Changing a minibinder against FliJ, one residue at a time

The starting design is a helical minibinder of 85 residues, and it has no well-defined position on its target, the bacterial flagellar protein FliJ. All the structures and effects that follow come from computer prediction rather than measurement, and real binding may differ.

The target sequence is: MFFKETRREIHKALIRDREENVRFNEMIIESYQKMEKLYRSYPGRAEREKADEYRKMVSQWKSNLASARGRLAQAKREYDEMYRDKQSLPLIQSGIFEET

The starting binder sequence is: MSVKEEVEELLKKLSPENREQFESLFELALEVLDSKEMKPKEKIKFVDSFIRNLIRFVKRTGDDEDIPVVKEMLDIIMDKLDEII

A model of the two together, with the target as the first chain:
């Protein structure tokens, strides 16, 4: 049997899911940055080329991070609107299928 | 067969739209594991977060067919971590 508090917990779980996705993107960026720094510390053309590849990946993933942060902000706005208006919104906001 | 070759064969089984994303992610994971400058604790933390979030990432794409392939690739990463530490 669902309770009103259980519905609120489901919506909080969505926010936590978006937060974890942001954290994943941040971890990937940090890892590429560490690998870039490591390869750039060695002498050699092959190592510099590898470092440049990792710098390129950092740029690419920063775009992904911006998108992930946008989805998190949207989930937080929807949560605030739902519980600020004191309306019980249905789970039709499960537009999870339309996430990219 | 090398770990890199095993991962490359599994990448071919992924849907084309996910293949490029997973290729670079798994290449990063192998580079982290092969790094002599990263400490074992850092590698463990990376792999733990990588596994938890990659499965969730694949589920968000809606390509359920990719989930078993990604799990097999993650098993390879876990086996390599165990070998290193």
């Amino acid at each position: 049997m669902f309770f009103k508090e259980t519905r609120r917990e489901i919506h909080k779980a969505l926010i936590r899911d978006r937060e974890e996705n942001v954290r994943f993107n941040e971890m990937i960026i940090e890892s590429y940055q560490k690998m870039e720094k490591l390869y750039r510390s060695y002498p050699g053309r092959a190592e510099r080329e590898k470092a440049d590849e990792y710098r390129k990946m950092v740029s690419q993933w920063k775009s992904n991070l911006a998108s992930a942060r946008g989805r998190l902000a949207q989930a937080k706005r929807e949560y605030d609107e739902m519980y600020r208006d004191k309306q019980s919104l249905p789970l039709i906001q499960s537009g999870i299928f339309e996430e990219t | 067969m090398s770990v890199k070759e095993e991962v490359e064969e599994l990448l071919k089984k992924l849907s084309p739209e996910n293949r490029e994303q997973f290729e670079s992610l798994f290449e990063l994971a192998l580079e982290v594991l092969d790094s002599k400058e990263m400490k074992p604790k850092e590698k463990i933390k990376f792999v733990d977060s990588f596994i938890r979030n990659l499965i969730r990432f694949v589920k968000r794409t809606g390509d359920d067919e990719d989930i078993p392939v990604v799990k097999e690739m993650l098993d390879i990463i876990m086996d390599k971590l165990d070998e290193i530490i």

Each trial makes one mutation in the binder and compares the result with the baseline, meaning the best design up to that point.

Trial 1 is Asn53Gln, which lengthens an amide side chain in the binder's third helix by one carbon. With the starting design unplaced, Asn53 has no contacts that can be trusted. The mutation is predicted to be damaging and is dropped. The variant is also unplaced, so there is no interface from which to read a reason.

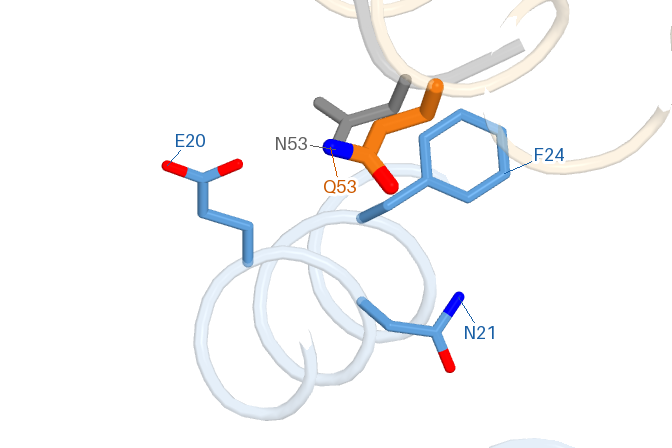
Asn53Gln with target Glu20, Asn21 and Phe24; in the close-ups, the old side chain is gray, the new one orange and the target's residues blue. Each close-up shows one of several predicted models, with close polar atoms joined by dashes; the discussion ignores those that don't recur across predictions.

Trial 2, Ser49Leu, exchanges a small polar residue for a larger hydrophobic one, a turn earlier in the same helix. Ser49 likewise has no reliable contacts. The predicted effect is positive, and this variant becomes the baseline. The binder now takes up a recognizable position, with Leu49 resting against target Met27. Leucine can bury methionine's greasy side chain in a way serine cannot, which probably gives the helix an anchor.

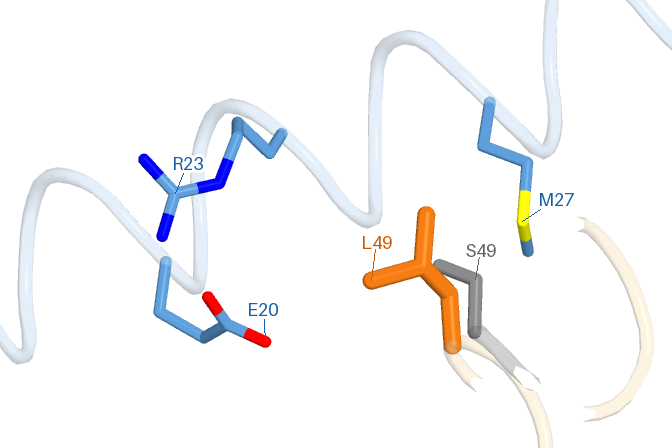
Ser49Leu with target Glu20, Arg23 and Met27.

Trial 3 makes Arg56His, further along the third helix, where the arginine just grazes target Asp17 and Glu20. The change is predicted to be severely damaging, so Arg56 stays. With histidine, the binder can no longer be placed reliably. Histidine is shorter and mostly uncharged at neutral pH, which suggests that even a loosely held positive charge is useful near these acidic residues.

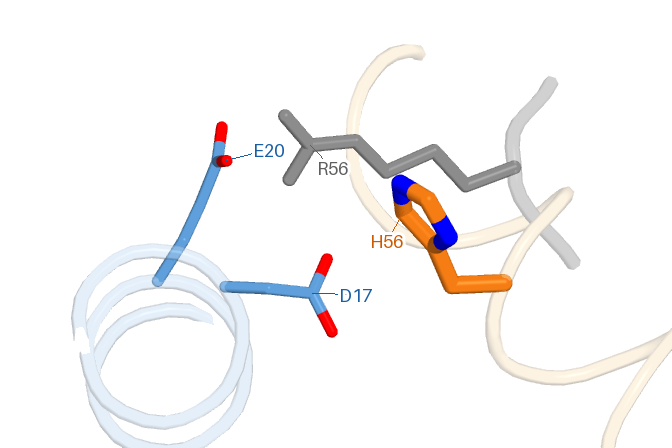
Arg56His with target Asp17 and Glu20.

Trial 4 moves to the second helix with Leu25Phe. Leu25 lies against target Ile28 and Trp61. Here the predicted effect is negative, and the leucine is kept. The variant has no settled position on the target. Both side chains are hydrophobic, so the likely difficulty is shape: a rigid, bulky ring may not fit the space that leucine fills.

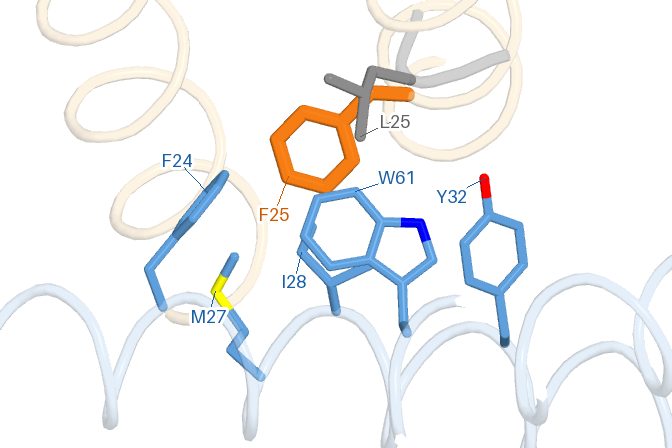
Leu25Phe, overlaid on the earlier design's pose, with target Phe24, Met27, Ile28, Tyr32 and Trp61.

In trial 5, Glu31Asp shortens an acidic side chain on the second helix. Glu31 touches target Met35 and Tyr39 and forms a hydrogen bond with that tyrosine. The mutation is predicted to be advantageous and joins Leu49 in the baseline. Asp31 keeps these contacts and adds a hydrogen bond to target Tyr54. Elsewhere, binder Ser24 gains a hydrogen bond to target Tyr32, binder Leu28 meets target Met35, and binder Phe50 meets target Ile28. The shorter side chain seems to hold its carboxylate within reach of both tyrosine hydroxyls, and may let the helices sit more snugly.

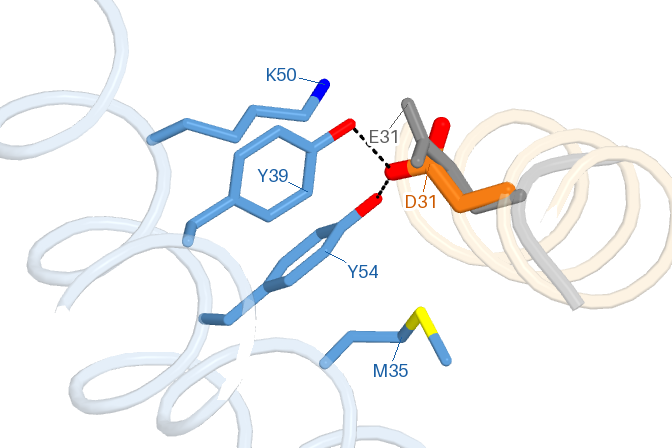
Glu31Asp with target Met35, Tyr39, Lys50 and Tyr54.

Trial 6 tests Leu49Lys, putting a positive charge where the leucine leans on target Met27. The predicted effect is strongly negative, and the baseline stands. The binder loses its defined position. Although lysine has a long carbon chain, its charged tip needs water or a polar partner, so it is probably a poor cover for methionine.

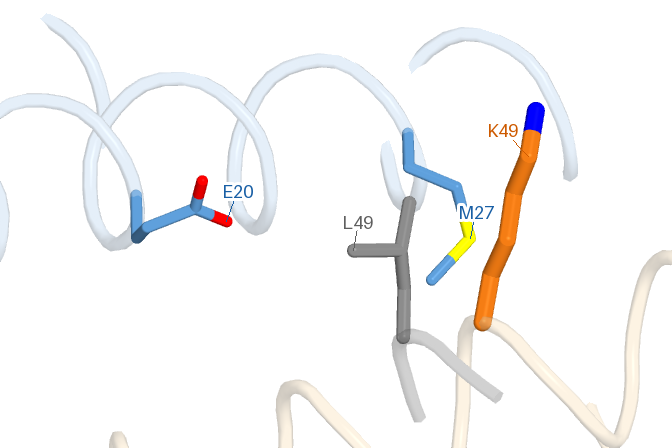
Leu49Lys with target Glu20 and Met27.

Trial 7 is Phe46Met. This third-helix phenylalanine sits against target Met27 and Ser31. Replacing it is predicted to be very damaging, so Phe46 remains. No dependable arrangement of the complex emerges. Methionine is hydrophobic too, but it is slimmer and more flexible, and the site appears to need the broad, firm surface of the ring.

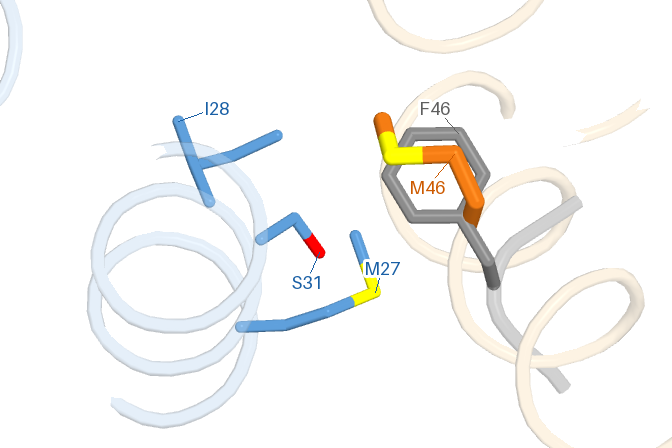
Phe46Met, overlaid on the earlier design's pose, with target Met27, Ile28 and Ser31.

Trial 8, Asn53Asp, swaps an amide for a carboxylate of almost the same shape. In the present baseline, Asn53 forms a hydrogen bond with target Glu20 and lies against both Glu20 and Phe24. The predicted effect is sharply negative, and the mutation is discarded. The binder's position becomes uncertain. Aspartate cannot normally donate a hydrogen bond from its side chain, and it would bring a negative charge up to the glutamate, likely turning attraction into repulsion.

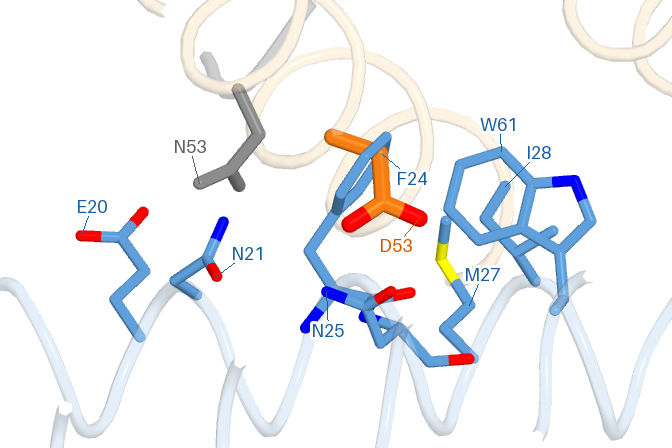
Asn53Asp, overlaid on the earlier design's pose, with target Glu20, Asn21, Phe24, Asn25, Met27, Ile28 and Trp61.

Trial 9 puts a nonpolar residue at the same position, with Asn53Met. The asparagine it replaces is still bonded to target Glu20 and in contact with Phe24. This mutation is predicted to be highly damaging and is not kept. Again the binder fails to settle. Methionine might suit the phenylalanine, but it offers the glutamate no hydrogen bond. Together with the aspartate result, this points to a need for a hydrogen bond donor.

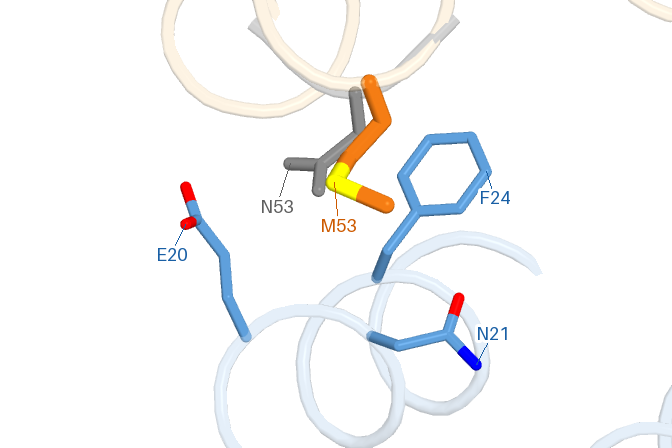
Asn53Met with target Glu20, Asn21 and Phe24.

Trial 10 is Phe50Gln, at a third-helix residue whose ring meets target Ile28. A large negative effect is predicted, and Phe50 is retained. The variant cannot be positioned with any certainty. A polar amide is a poor partner for isoleucine, and losing the ring may also loosen the packing between the binder's own helices.

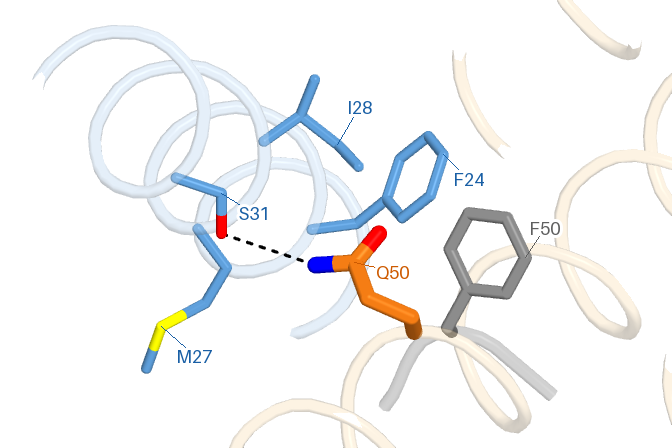
Phe50Gln with target Phe24, Met27, Ile28 and Ser31.

In trial 11, Leu28Ala trims a second-helix side chain to a methyl group. Binder Leu28 nestles among target Ile28, Ser31, Tyr32 and Met35. The mutation is predicted to be seriously damaging, leaving the baseline as it is. The complex loses its defined arrangement. Alanine favors helices, so the likelier cause is the hollow it would leave in the middle of a largely hydrophobic contact.

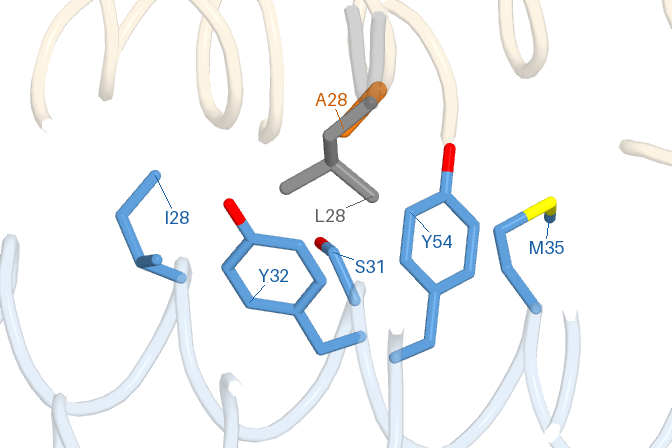
Leu28Ala, overlaid on the earlier design's pose, with target Ile28, Ser31, Tyr32, Met35 and Tyr54.

Trial 12 repeats Asn53Gln, now in a binder that carries Leu49 and Asp31. Asn53 has its hydrogen bond to target Glu20 and its packing with Glu20 and Phe24. The predicted effect is positive, and Gln53 enters the baseline. The longer amide still bonds to Glu20 and touches Phe24, and it also makes a hydrogen bond to target Asn21. Binder Leu49 extends its contact to target Arg23 and Phe24, and binder Leu54 now touches Phe24 as well. In exchange, binder Ser24 loses its bond to target Tyr32 and its contact with Met57, while binder Leu28 loses target Met35.

Glutamine keeps the donor that aspartate and methionine lack, and adds reach. Since the same mutation is predicted to hurt the starting design, that reach presumably pays off only once other residues hold the helix in place. A rejected mutation can be worth another try when its surroundings have changed.

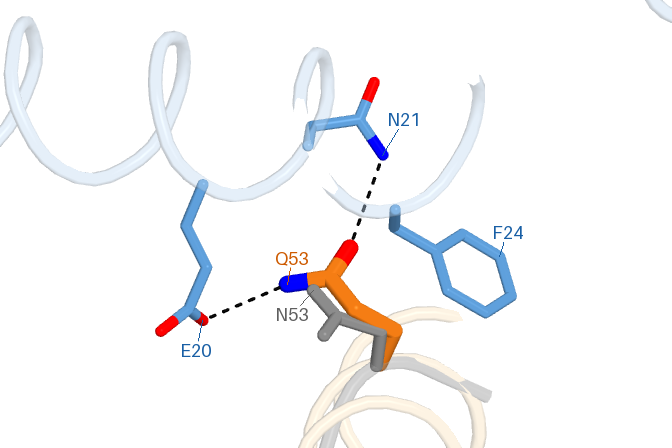
Asn53Gln with target Glu20, Asn21 and Phe24.

Trial 13, Ile76Val, removes one carbon from a residue in the fourth helix that has no lasting contact with the target. It is predicted to be very damaging, and Ile76 stays. Val76 makes no lasting contact either. Binder Arg56 gains a salt bridge to target Glu20 and moves clear of the like-charged Arg18, both of which look favorable, so the contacts do not explain the result. One possibility is that isoleucine supports the binder's own core.

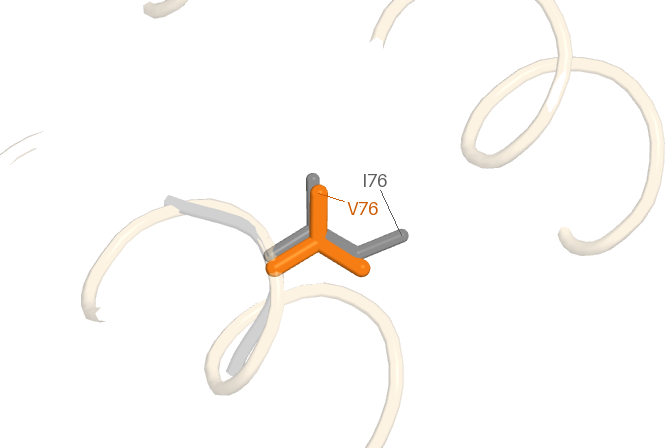
Ile76Val, with no target residue near enough to be drawn.

Trial 14 makes Leu49Thr. By now the leucine spans target Glu20, Arg23, Phe24 and Met27. The predicted effect is heavily negative, so the leucine is kept. Thr49 reaches only Met27. Binder Arg52 loses its salt bridge to target Glu20, and Gln53 loses its hydrogen bonds to Glu20 and Asn21. New contacts, from binder Glu37 to target Leu38, Phe57 to target Phe24 and Arg56 to target Glu20, do not make up for this. Taken with serine and lysine, threonine suggests that position 49 needs a sizeable nonpolar side chain, which may also keep its polar neighbors aligned.

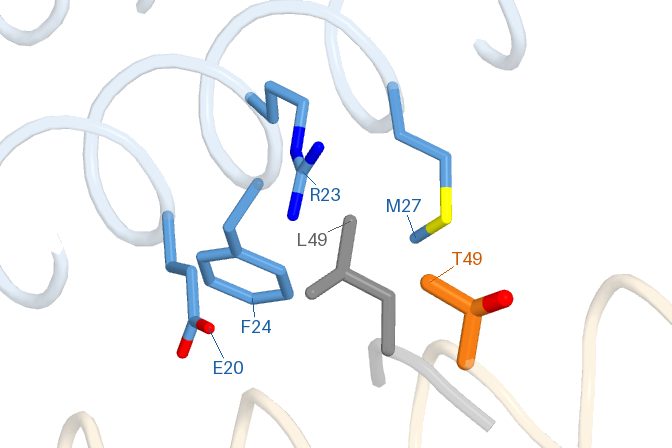
Leu49Thr with target Glu20, Arg23, Phe24 and Met27.

Trial 15 is Leu54Val, shortening a third-helix residue that touches target Phe24. The mutation is predicted to be advantageous and is carried forward. Val54 has no persistent contact with the target, while binder Arg56 comes to rest against target Asn21. These changes offer little explanation, though a smaller side chain might let the helix settle at a slightly better angle. Evidently a hydrophobic contact is not always worth preserving.

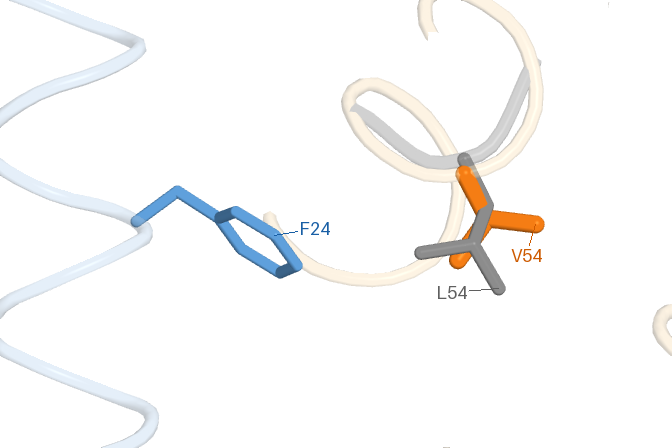
Leu54Val with target Phe24.

Trial 16 tests Met38Val in the loop between the second and third helices, where the methionine only brushes target Met35. A strongly negative effect is predicted, and Met38 remains. The binder no longer finds a definite position. So light a contact hardly accounts for this, and it may be that the short, branched valine disturbs the loop or its packing within the binder.

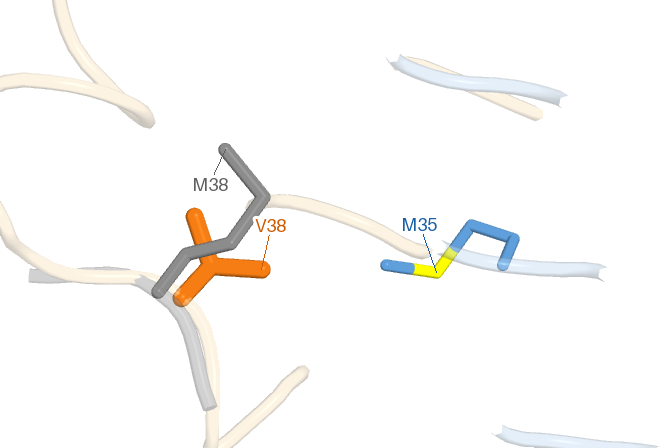
Met38Val, overlaid on the earlier design's pose, with target Met35.

Trial 17, Arg56Lys, exchanges one positive residue for another. Arg56 forms a salt bridge with target Asp17, lies against Asn21 and sits near the like charge of Arg18. The swap is predicted to be tolerated, with no clear gain, so the baseline keeps arginine. Lys56 forms salt bridges with Asp17 and Glu20. Set beside the histidine result from an earlier baseline, this suggests that a long, positively charged side chain matters more than the exact group at its tip.

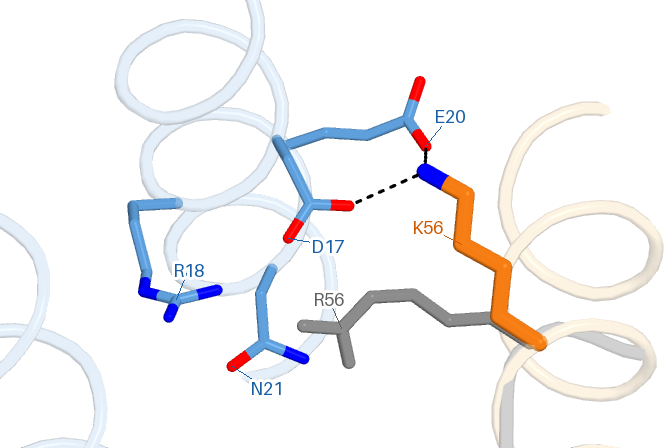
Arg56Lys with target Asp17, Arg18, Glu20 and Asn21.

Trial 18 is Val3Ala, near the start of the first helix, where the valine has no regular contact with the target. The predicted effect is neutral, and the baseline is unchanged. Ala3 also stays off the interface, and this end of the binder can probably spare a little bulk.

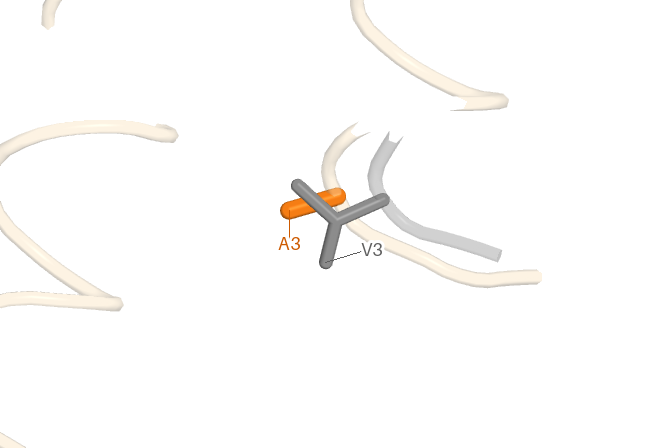
Val3Ala, with no target residue within drawing range.

The best design overall is the one from trial 15, carrying Glu31Asp, Ser49Leu, Asn53Gln and Leu54Val. It is predicted to be far better than the starting design, and its modelled interface is well defined.

Its sequence is: MSVKEEVEELLKKLSPENREQFESLFELALDVLDSKEMKPKEKIKFVDLFIRQVIRFVKRTGDDEDIPVVKEMLDIIMDKLDEII

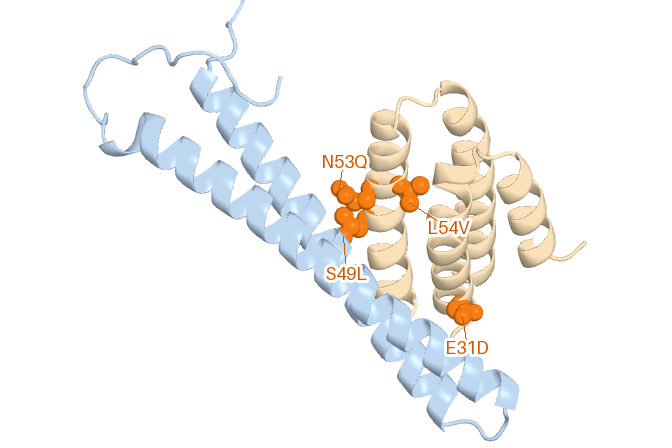
The whole final complex, with the target in pale blue, the binder in pale orange and the side chains that differ from the start as orange spheres.

Against FliJ, the predictions favor a binder that lays two helices along the target, with a hydrophobic center and polar contacts at either end. In the center, binder Leu25 covers target Ile28 and Trp61, and Leu28 covers target Ile28, Ser31 and Tyr32. Binder Phe46 meets target Met27, Ile28 and Ser31, while Leu49 stretches from target Glu20 to Met27. Size and shape count here, with leucine preferred at 25, 28 and 49 and phenylalanine at 46 and the neighboring 50. At 54, the smaller valine is favored over leucine.

At one end, the predictions favor a short acid at binder position 31, bonded to target Tyr39 and Tyr54. Nearby, binder Glu27 pairs with target Lys50, and Ser24 makes a backbone hydrogen bond with target Tyr32, though neither is tested by mutation. At the other end, target Asp17 and Glu20 call for donors and positive charge: glutamine at 53 once the helix is anchored, and arginine or lysine at 56, accompanied by the untested Arg52 and Arg60.

The predictions argue against small, polar or charged residues in the hydrophobic center, a bulky ring at 25, methionine at 46, an acidic or nonpolar side chain at 53, and histidine at 56. They also favor leaving binder Met38 and Ile76 intact, even though these residues have little or no contact with the target.